# An antibody Fv against a DUF2007 domain

The target was a DUF2007 domain-containing protein from Cryomorphaceae, and the sequence used may be just one domain of it. The site lay mainly on a helical stretch near the C-terminus, beside a strand from the N-terminus.

Target sequence: MNWVKVYSSNNLQHIELLKHILKENGIDAIVMNKQDSIYVTIGEIDLMVSVNDVLRSKKIISETKL

Starting Fv: VH: EVQLVESGGGLVQPGGSLRLSCAASGFTSIVLASSWVRQAPGKGLEWVSLIYYNDGDTYYADSVKGRFTISRDNSKNTLYLQMNSLRAEDTAVYYCARFVLDGSGLGLSVWGQGTLVTVSS VL: DIQMTQSPSSLSASVGDRVTITCQASQDVSNLLNWYQQKPGKAPKLLIYDATNLQTGVPSRFSGSGSGTDFTFTISSLQPEDIATYYCQQYYDDPYTFGQGTKVEIK

In silico complex, binder last:
Amino acid sequence: MNWVKVYSSNNLQHIELLKHILKENGIDAIVMNKQDSIYVTIGEIDLMVSVNDVLRSKKIISETKL
Amino acid sequence: EVQLVESGGGLVQPGGSLRLSCAASGFTSIVLASSWVRQAPGKGLEWVSLIYYNDGDTYYADSVKGRFTISRDNSKNTLYLQMNSLRAEDTAVYYCARFVLDGSGLGLSVWGQGTLVTVSS
Amino acid sequence: DIQMTQSPSSLSASVGDRVTITCQASQDVSNLLNWYQQKPGKAPKLLIYDATNLQTGVPSRFSGSGSGTDFTFTISSLQPEDIATYYCQQYYDDPYTFGQGTKVEIK
């Protein structure tokens, strides 16, 4: 199963909200933290979905007020 | 290198049928959906149909619903458009295109060369 | 269906001119809007995705802006090879409709 990035942010709260909303719509998402320094606020956090869910996820994310 | 090649176009009378094919080769990108887009002579682009790769769900423009059927054969990596009850307004060049994820982008980034369908008495 | 209305339908400009094309959606499509270039006798080519992002290999003179219902596509300095028809397309909701196109010519 291929996992594909559909959203990136340095704000973990936004990532977790979107993950929750995707789950409420039957879409499983994985959080991937690409921060590679001792400062956890440097870099981006990716929200990943299965390739099969990319189009639905982008629509749901676009409708979500953060 | 990625290629889409359409075939099956031609001249047909109103009320007739045609089946278009789109053969794909060389794909390494993630494909989310395949689509047919048509262009009447001298006119703009019109989205016709789409099939999602995840669940096989199909969608159609209102102008073709009930007359056209999109399908795919994964074993041959080929997309089809069955066109029935053809009308003069269906005359167009028909393109197949793939909705491909490229990095964080999403769009119809791979297109075939098109095949001409002419519906005339 | 979501209607996409482009302005102008055609334009003629000189090499080096700034060219601006607008696209208006009949309802909010967020940033799920793409821009395509089609040269005569060729298939369309994706230039801009998600309203503002330049597709790989596309010259930086092309740009896009906007969100919601109003979108703008700009060529900062028109070149002879930019003679084409340009289309917007929303992919917010099916059917993924195109604008009617804007034909760009050189004076």

Every structure and every effect on binding here came from prediction, and none was measured. Residues are numbered sequentially along each chain, without an antibody numbering scheme, and binder residues are labelled VH or VL. Each trial mutated the running best and was compared with it. The first running best was the starting Fv, which could not be placed on the target with confidence.

## The CDR loops of VH and VL

Trial 1 put methionine in place of VH Ile30 (CDR-H1) and glutamate in place of VL Asp50 (CDR-L2). My guess from the prediction is that the pair left binding about the same. Both mutations lengthened a side chain while keeping its character, one hydrophobic and one acidic. The complex was uncertain before and after, so there were no contacts to compare, and neither mutation was kept.

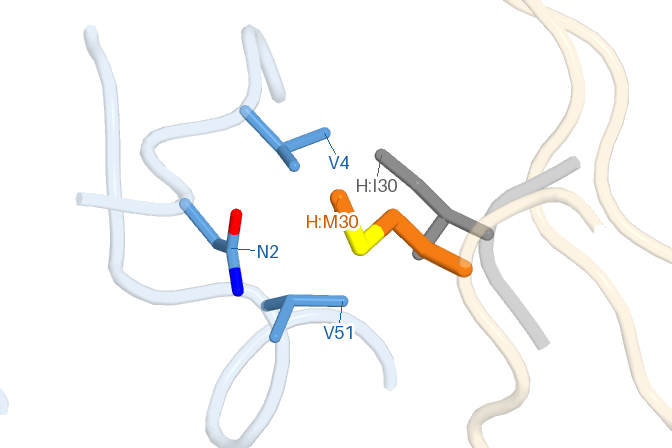
Methionine in place of VH Ile30 near target Asn2, Val4 and Val51, with the old side chain gray, the new one orange and target residues blue. These views use one predicted model apiece and draw its polar contacts as dashes; some don't hold up in repeat predictions, and the text doesn't count them.

Trial 2 combined asparagine in place of VH Ser104 (CDR-H3) with phenylalanine in place of VL Asn31 (CDR-L1), and was flagged as a predicted gain in affinity. A credible binding mode emerged, with VH Asn104 against target Lys5 and the ring of VL Phe31 on target Ile61 and Ser62. Touching both strand and helix may have helped to settle the Fv, though neither mutation could be credited alone. Both entered the running best.

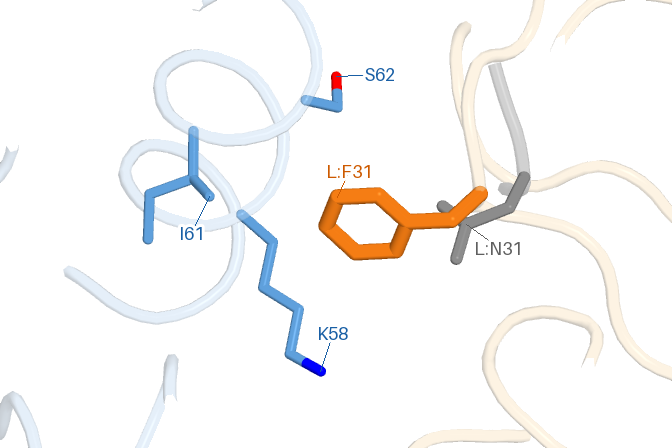
Phenylalanine in place of VL Asn31, with target Lys58, Ile61 and Ser62.

## Around target Leu55 and Lys58

Once valine was introduced in place of VH Phe99 (CDR-H3) in trial 3, the predicted interaction weakened. The phenyl ring had rested on target Leu55, a natural pairing of nonpolar surfaces. With valine the Fv could no longer be placed reliably, perhaps because the shorter side chain could not reach that leucine. Phenylalanine stayed.

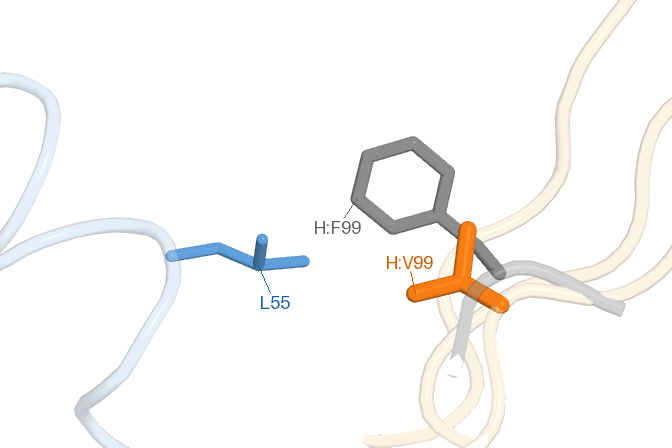
Valine in place of VH Phe99, with target Leu55.

The variant in trial 4, leucine in place of VL Asp50, gave a large loss of predicted affinity. The aspartate had formed a salt bridge with target Lys58. Leucine has a similar shape but no charge to offer a lysine, which probably explains why the docking became uncertain. The mutation was dropped.

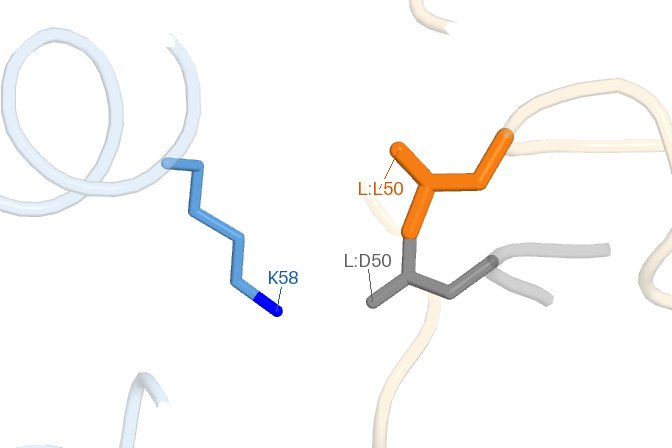
Leucine in place of VL Asp50, with target Lys58.

For trial 5, lysine in place of VH Tyr52 (CDR-H2), my reading of the prediction is that binding strengthened greatly. Tyrosine had lain against target Leu55, and lysine did too, as its long hydrocarbon stem allows. The only other difference was that VL Tyr91 lost contact with the same leucine, so the contacts did not explain the gain. VH Lys52 joined the running best.

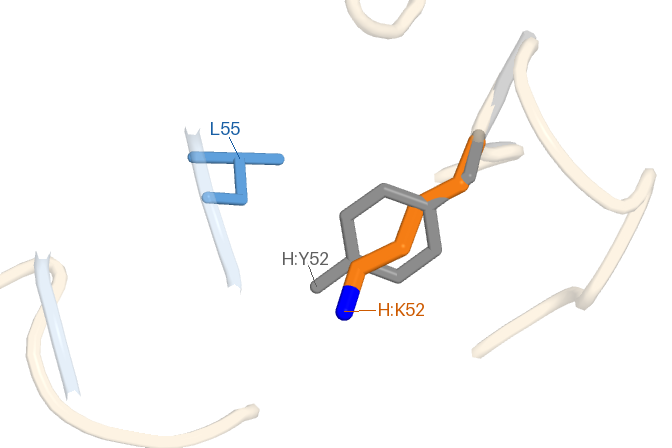
Lysine in place of VH Tyr52, with target Leu55.

Trial 6, tyrosine in place of VH Phe99 together with leucine in place of VL Phe31, was flagged for a large predicted loss. The two rings had covered target Leu55 and target Ile61 and Ser62, respectively, and the variant had no dependable binding mode. A hydroxyl may have been unwelcome beside Leu55, or leucine may have fitted CDR-L1 poorly. The trial could not separate these possibilities, and both mutations were discarded.

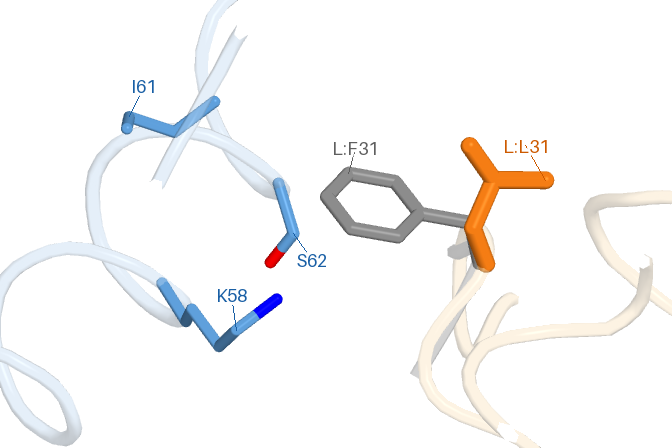
Leucine in place of VL Phe31, with target Lys58, Ile61 and Ser62.

## CDR-L1 against the helix

Once trial 7 put histidine in place of VL Leu32, the modelled interaction became much weaker. The leucine had nestled against target Lys58 and Ser62, one helical turn apart. Histidine is flatter and more polar, and may have suited that spot badly, since the Fv lost its well-defined position. Leucine was retained.

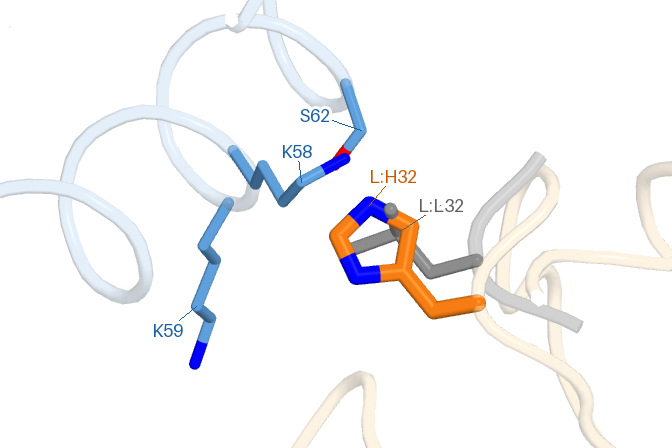
Histidine in place of VL Leu32, with target Lys58, Lys59 and Ser62.

Trial 8's variant, asparagine in place of VL Leu32, led to a large drop in predicted affinity. Asparagine traded the leucine's packing for a hydrogen bond to target Ser62. Nearby, VL Tyr92 gained a backbone hydrogen bond with target Lys59 and contact with Ser62, but lost its hydrogen bond to target Glu63, while VL Phe31 left target Ile61. Taken with histidine, this suggested that nonpolar packing here was worth more than new hydrogen bonds, which must compete with water. The running best was unchanged.

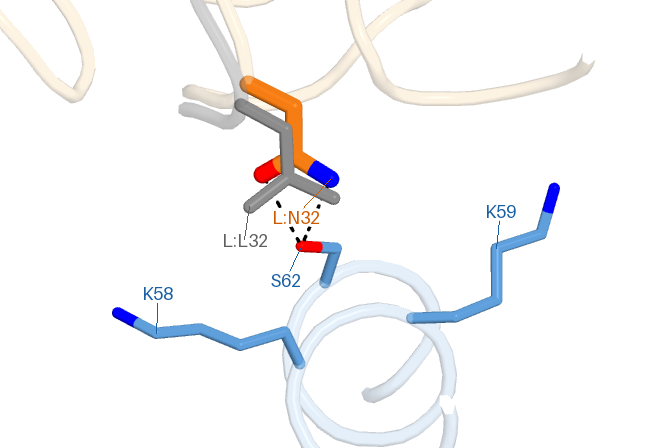
Asparagine in place of VL Leu32, with target Lys58, Lys59 and Ser62.

## CDR-H3 and CDR-L2 across the strand and helix

In trial 9, my guess is that tryptophan in place of VH Leu101 (CDR-H3) weakened binding, going by the prediction. Leucine had touched target Val4 on the strand, and tryptophan reached both Val4 and Lys5. The wider contact did not account for the loss, although the bulky indole may have been awkward to accommodate. It was not kept.

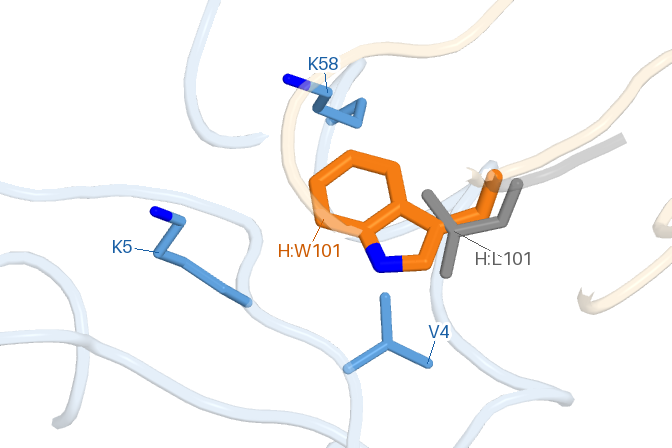
Tryptophan in place of VH Leu101, with target Val4, Lys5 and Lys58.

Trial 10, glutamine in place of VL Asp50, was flagged as a large loss in computed affinity. The salt bridge to target Lys58 gave way to an uncertain complex. Glutamine can form hydrogen bonds but, like leucine, is neutral, so polarity alone seemed a poor substitute for negative charge. Aspartate stayed.

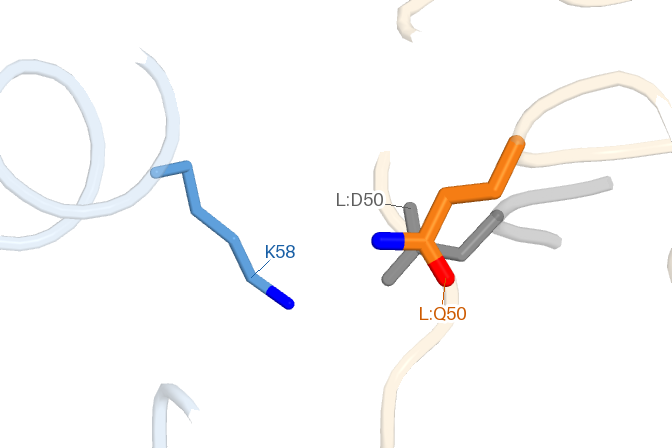
Glutamine in place of VL Asp50, with target Lys58.

Once trial 11 introduced serine in place of VH Gly105 and threonine in place of VH Leu106, both in CDR-H3, the predicted interaction persisted about as before. Neither glycine nor serine made lasting contact with the target. Threonine kept the leucine's contact with target Lys58 and added a hydrogen bond to it, while VH Leu101 picked up target Val54. These additions brought no clear benefit, and the pair was not carried forward.

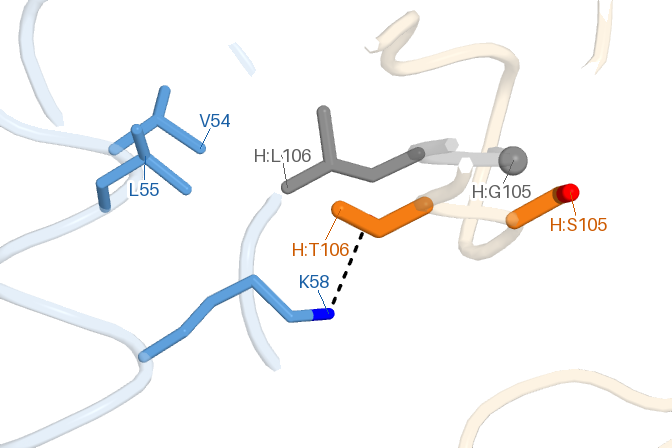
Serine in place of VH Gly105 and threonine in place of VH Leu106, with target Val54, Leu55 and Lys58.

Trial 12 revisited valine in place of VH Phe99, now alongside VH Lys52, and the variant showed a large loss of predicted affinity. This time the complex could be interpreted, and valine made no consistent contact where the ring had met target Leu55. VH Leu106 gained target Val54 and Leu55, and VH Ile30 gained target Asn2. However, VH Asn104 lost a hydrogen bond to target Lys5, and VL Leu32 came off target Lys58. The rearrangement apparently could not replace the ring, and valine was rejected.

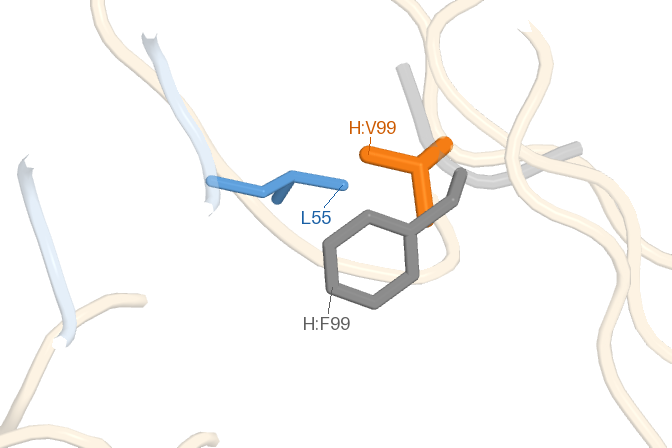
Valine in place of VH Phe99, with target Leu55.

## Along the helix from Leu55 to Glu63

For trial 13, proline in place of VL Phe31, I read the prediction as stronger binding. Proline kept the contact with target Ser62 but gave up Ile61. VL Ser30 lost its packing on Ser62 and its hydrogen bond to that residue's backbone, while VL Tyr91 gained contact with target Lys58. Proline restricts the backbone and may have held CDR-L1 in a favorable shape, though the contacts alone did not establish this. VL Pro31 entered the running best.

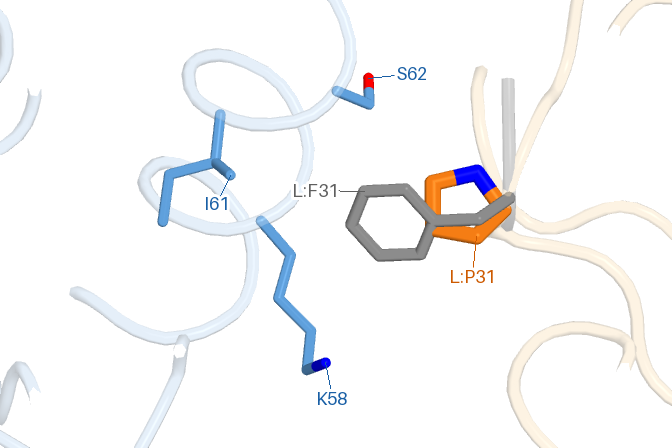
Proline in place of VL Phe31, with target Lys58, Ile61 and Ser62.

Trial 14, isoleucine in place of VH Phe99, drew a flag for much lower predicted affinity. Like valine, isoleucine failed to hold the ring's contact with target Leu55. VH Leu32 also lost Leu55, VL Tyr91 lost target Lys58, and VH Ile30 shifted from target Val51 to Asn2, although VH Leu106 gained target Val54. Hydrophobicity alone thus seemed insufficient without the ring's reach and shape. Phenylalanine remained.

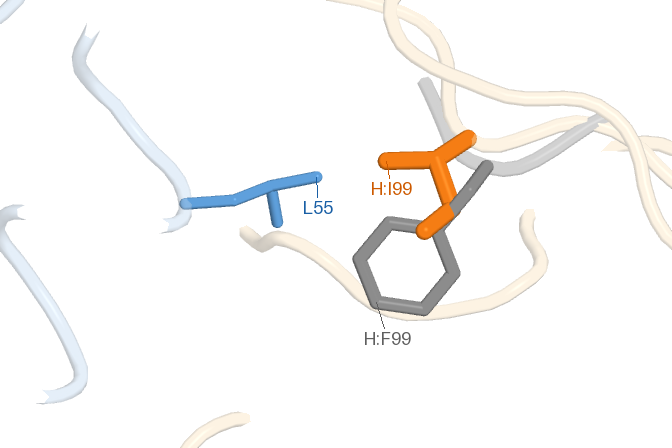
Isoleucine in place of VH Phe99, with target Leu55.

Once histidine in place of VH Leu106 and alanine in place of VL Ser30 (CDR-L1) were introduced in trial 15, the modelled interaction weakened sharply. Histidine lay against target Lys58 as leucine had, alanine only grazed target Ser62 as serine had, and VH Ile30 gained target Asn2. These small differences left the loss unexplained, and it could not be assigned to either mutation. Neither was kept.

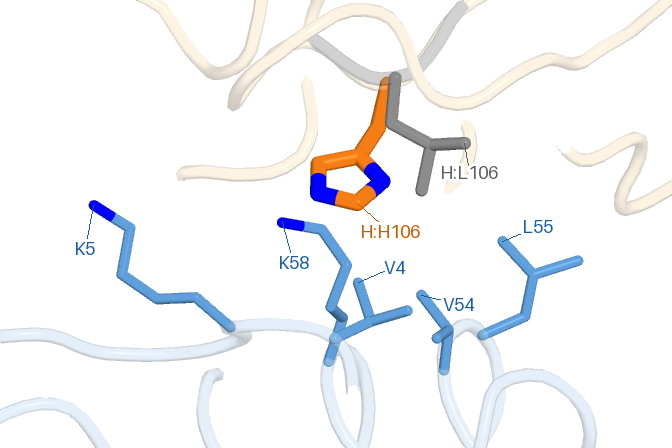
Histidine in place of VH Leu106, with target Val4, Lys5, Val54, Leu55 and Lys58.

The variant in trial 16, with glycine in place of VL Asp50 and phenylalanine in place of VL Tyr92 (CDR-L3), came out far lower in predicted affinity. Aspartate had paired with target Lys58, while tyrosine had lain on target Lys59 and Glu63 and hydrogen-bonded to the latter. With carboxylate and hydroxyl both gone, no reliable placement remained. Losing the aspartate had been enough in earlier trials, so the hydroxyl's value stayed unknown. Both mutations were dropped.

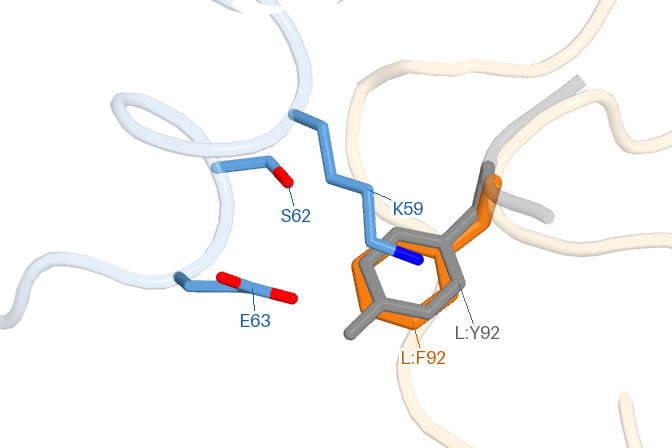
Phenylalanine in place of VL Tyr92, with target Lys59, Ser62 and Glu63.

In trial 17, my guess from the model is that threonine in place of VH Leu106, now on its own, left binding about the same. Leucine had pressed against target Lys58, whereas the smaller threonine only brushed Leu55 and Lys58. As in trial 11, the leucine's packing appeared dispensable, but nothing was gained and the running best stood.

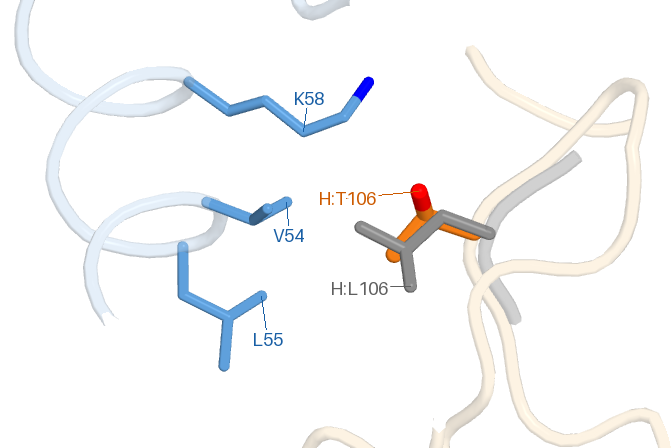
Threonine in place of VH Leu106, with target Val54, Leu55 and Lys58.

## What the target wants from a binder

The best design overall came from trial 13 and differed from the start by VH Lys52, VH Asn104 and VL Pro31. It was predicted to bind far better than the starting Fv, with moderate confidence in its interface.

Final Fv: VH: EVQLVESGGGLVQPGGSLRLSCAASGFTSIVLASSWVRQAPGKGLEWVSLIKYNDGDTYYADSVKGRFTISRDNSKNTLYLQMNSLRAEDTAVYYCARFVLDGNGLGLSVWGQGTLVTVSS VL: DIQMTQSPSSLSASVGDRVTITCQASQDVSPLLNWYQQKPGKAPKLLIYDATNLQTGVPSRFSGSGSGTDFTFTISSLQPEDIATYYCQQYYDDPYTFGQGTKVEIK

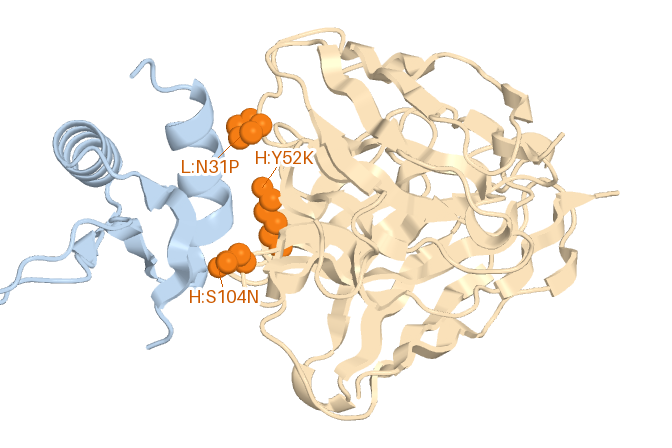
The final complex, with the target pale blue, the binder pale orange and side chains that differ from the start as orange spheres.

The predictions favored an interface built around target Leu55 and Lys58. Leu55 was best served by phenylalanine at VH 99 and lysine rather than tyrosine at VH 52, with VH Leu32 and VL Tyr91 also surrounding it. Lys58 called for a negative charge at VL 50 and the nonpolar VL Leu32, which also reached Ser62. Beside that serine, proline was preferred to phenylalanine at VL 31.

At the edges, VL Tyr92 met target Lys59 and Glu63, VL Asp93 formed a salt bridge with Lys59, VH Asn54 hydrogen-bonded to the backbone of target Asn52, and VH Ile30 touched target Val51. None of these was mutated alone, so their importance remained open. VH 106 tolerated either leucine or threonine.

The predictions argued against valine or isoleucine at VH 99, neutral residues at VL 50, polar residues at VL 32 and tryptophan at VH 101, where leucine suited target Val4 better. They favored preserving the central packing and the charge pair at Lys58 over simply adding contacts or hydrogen bonds.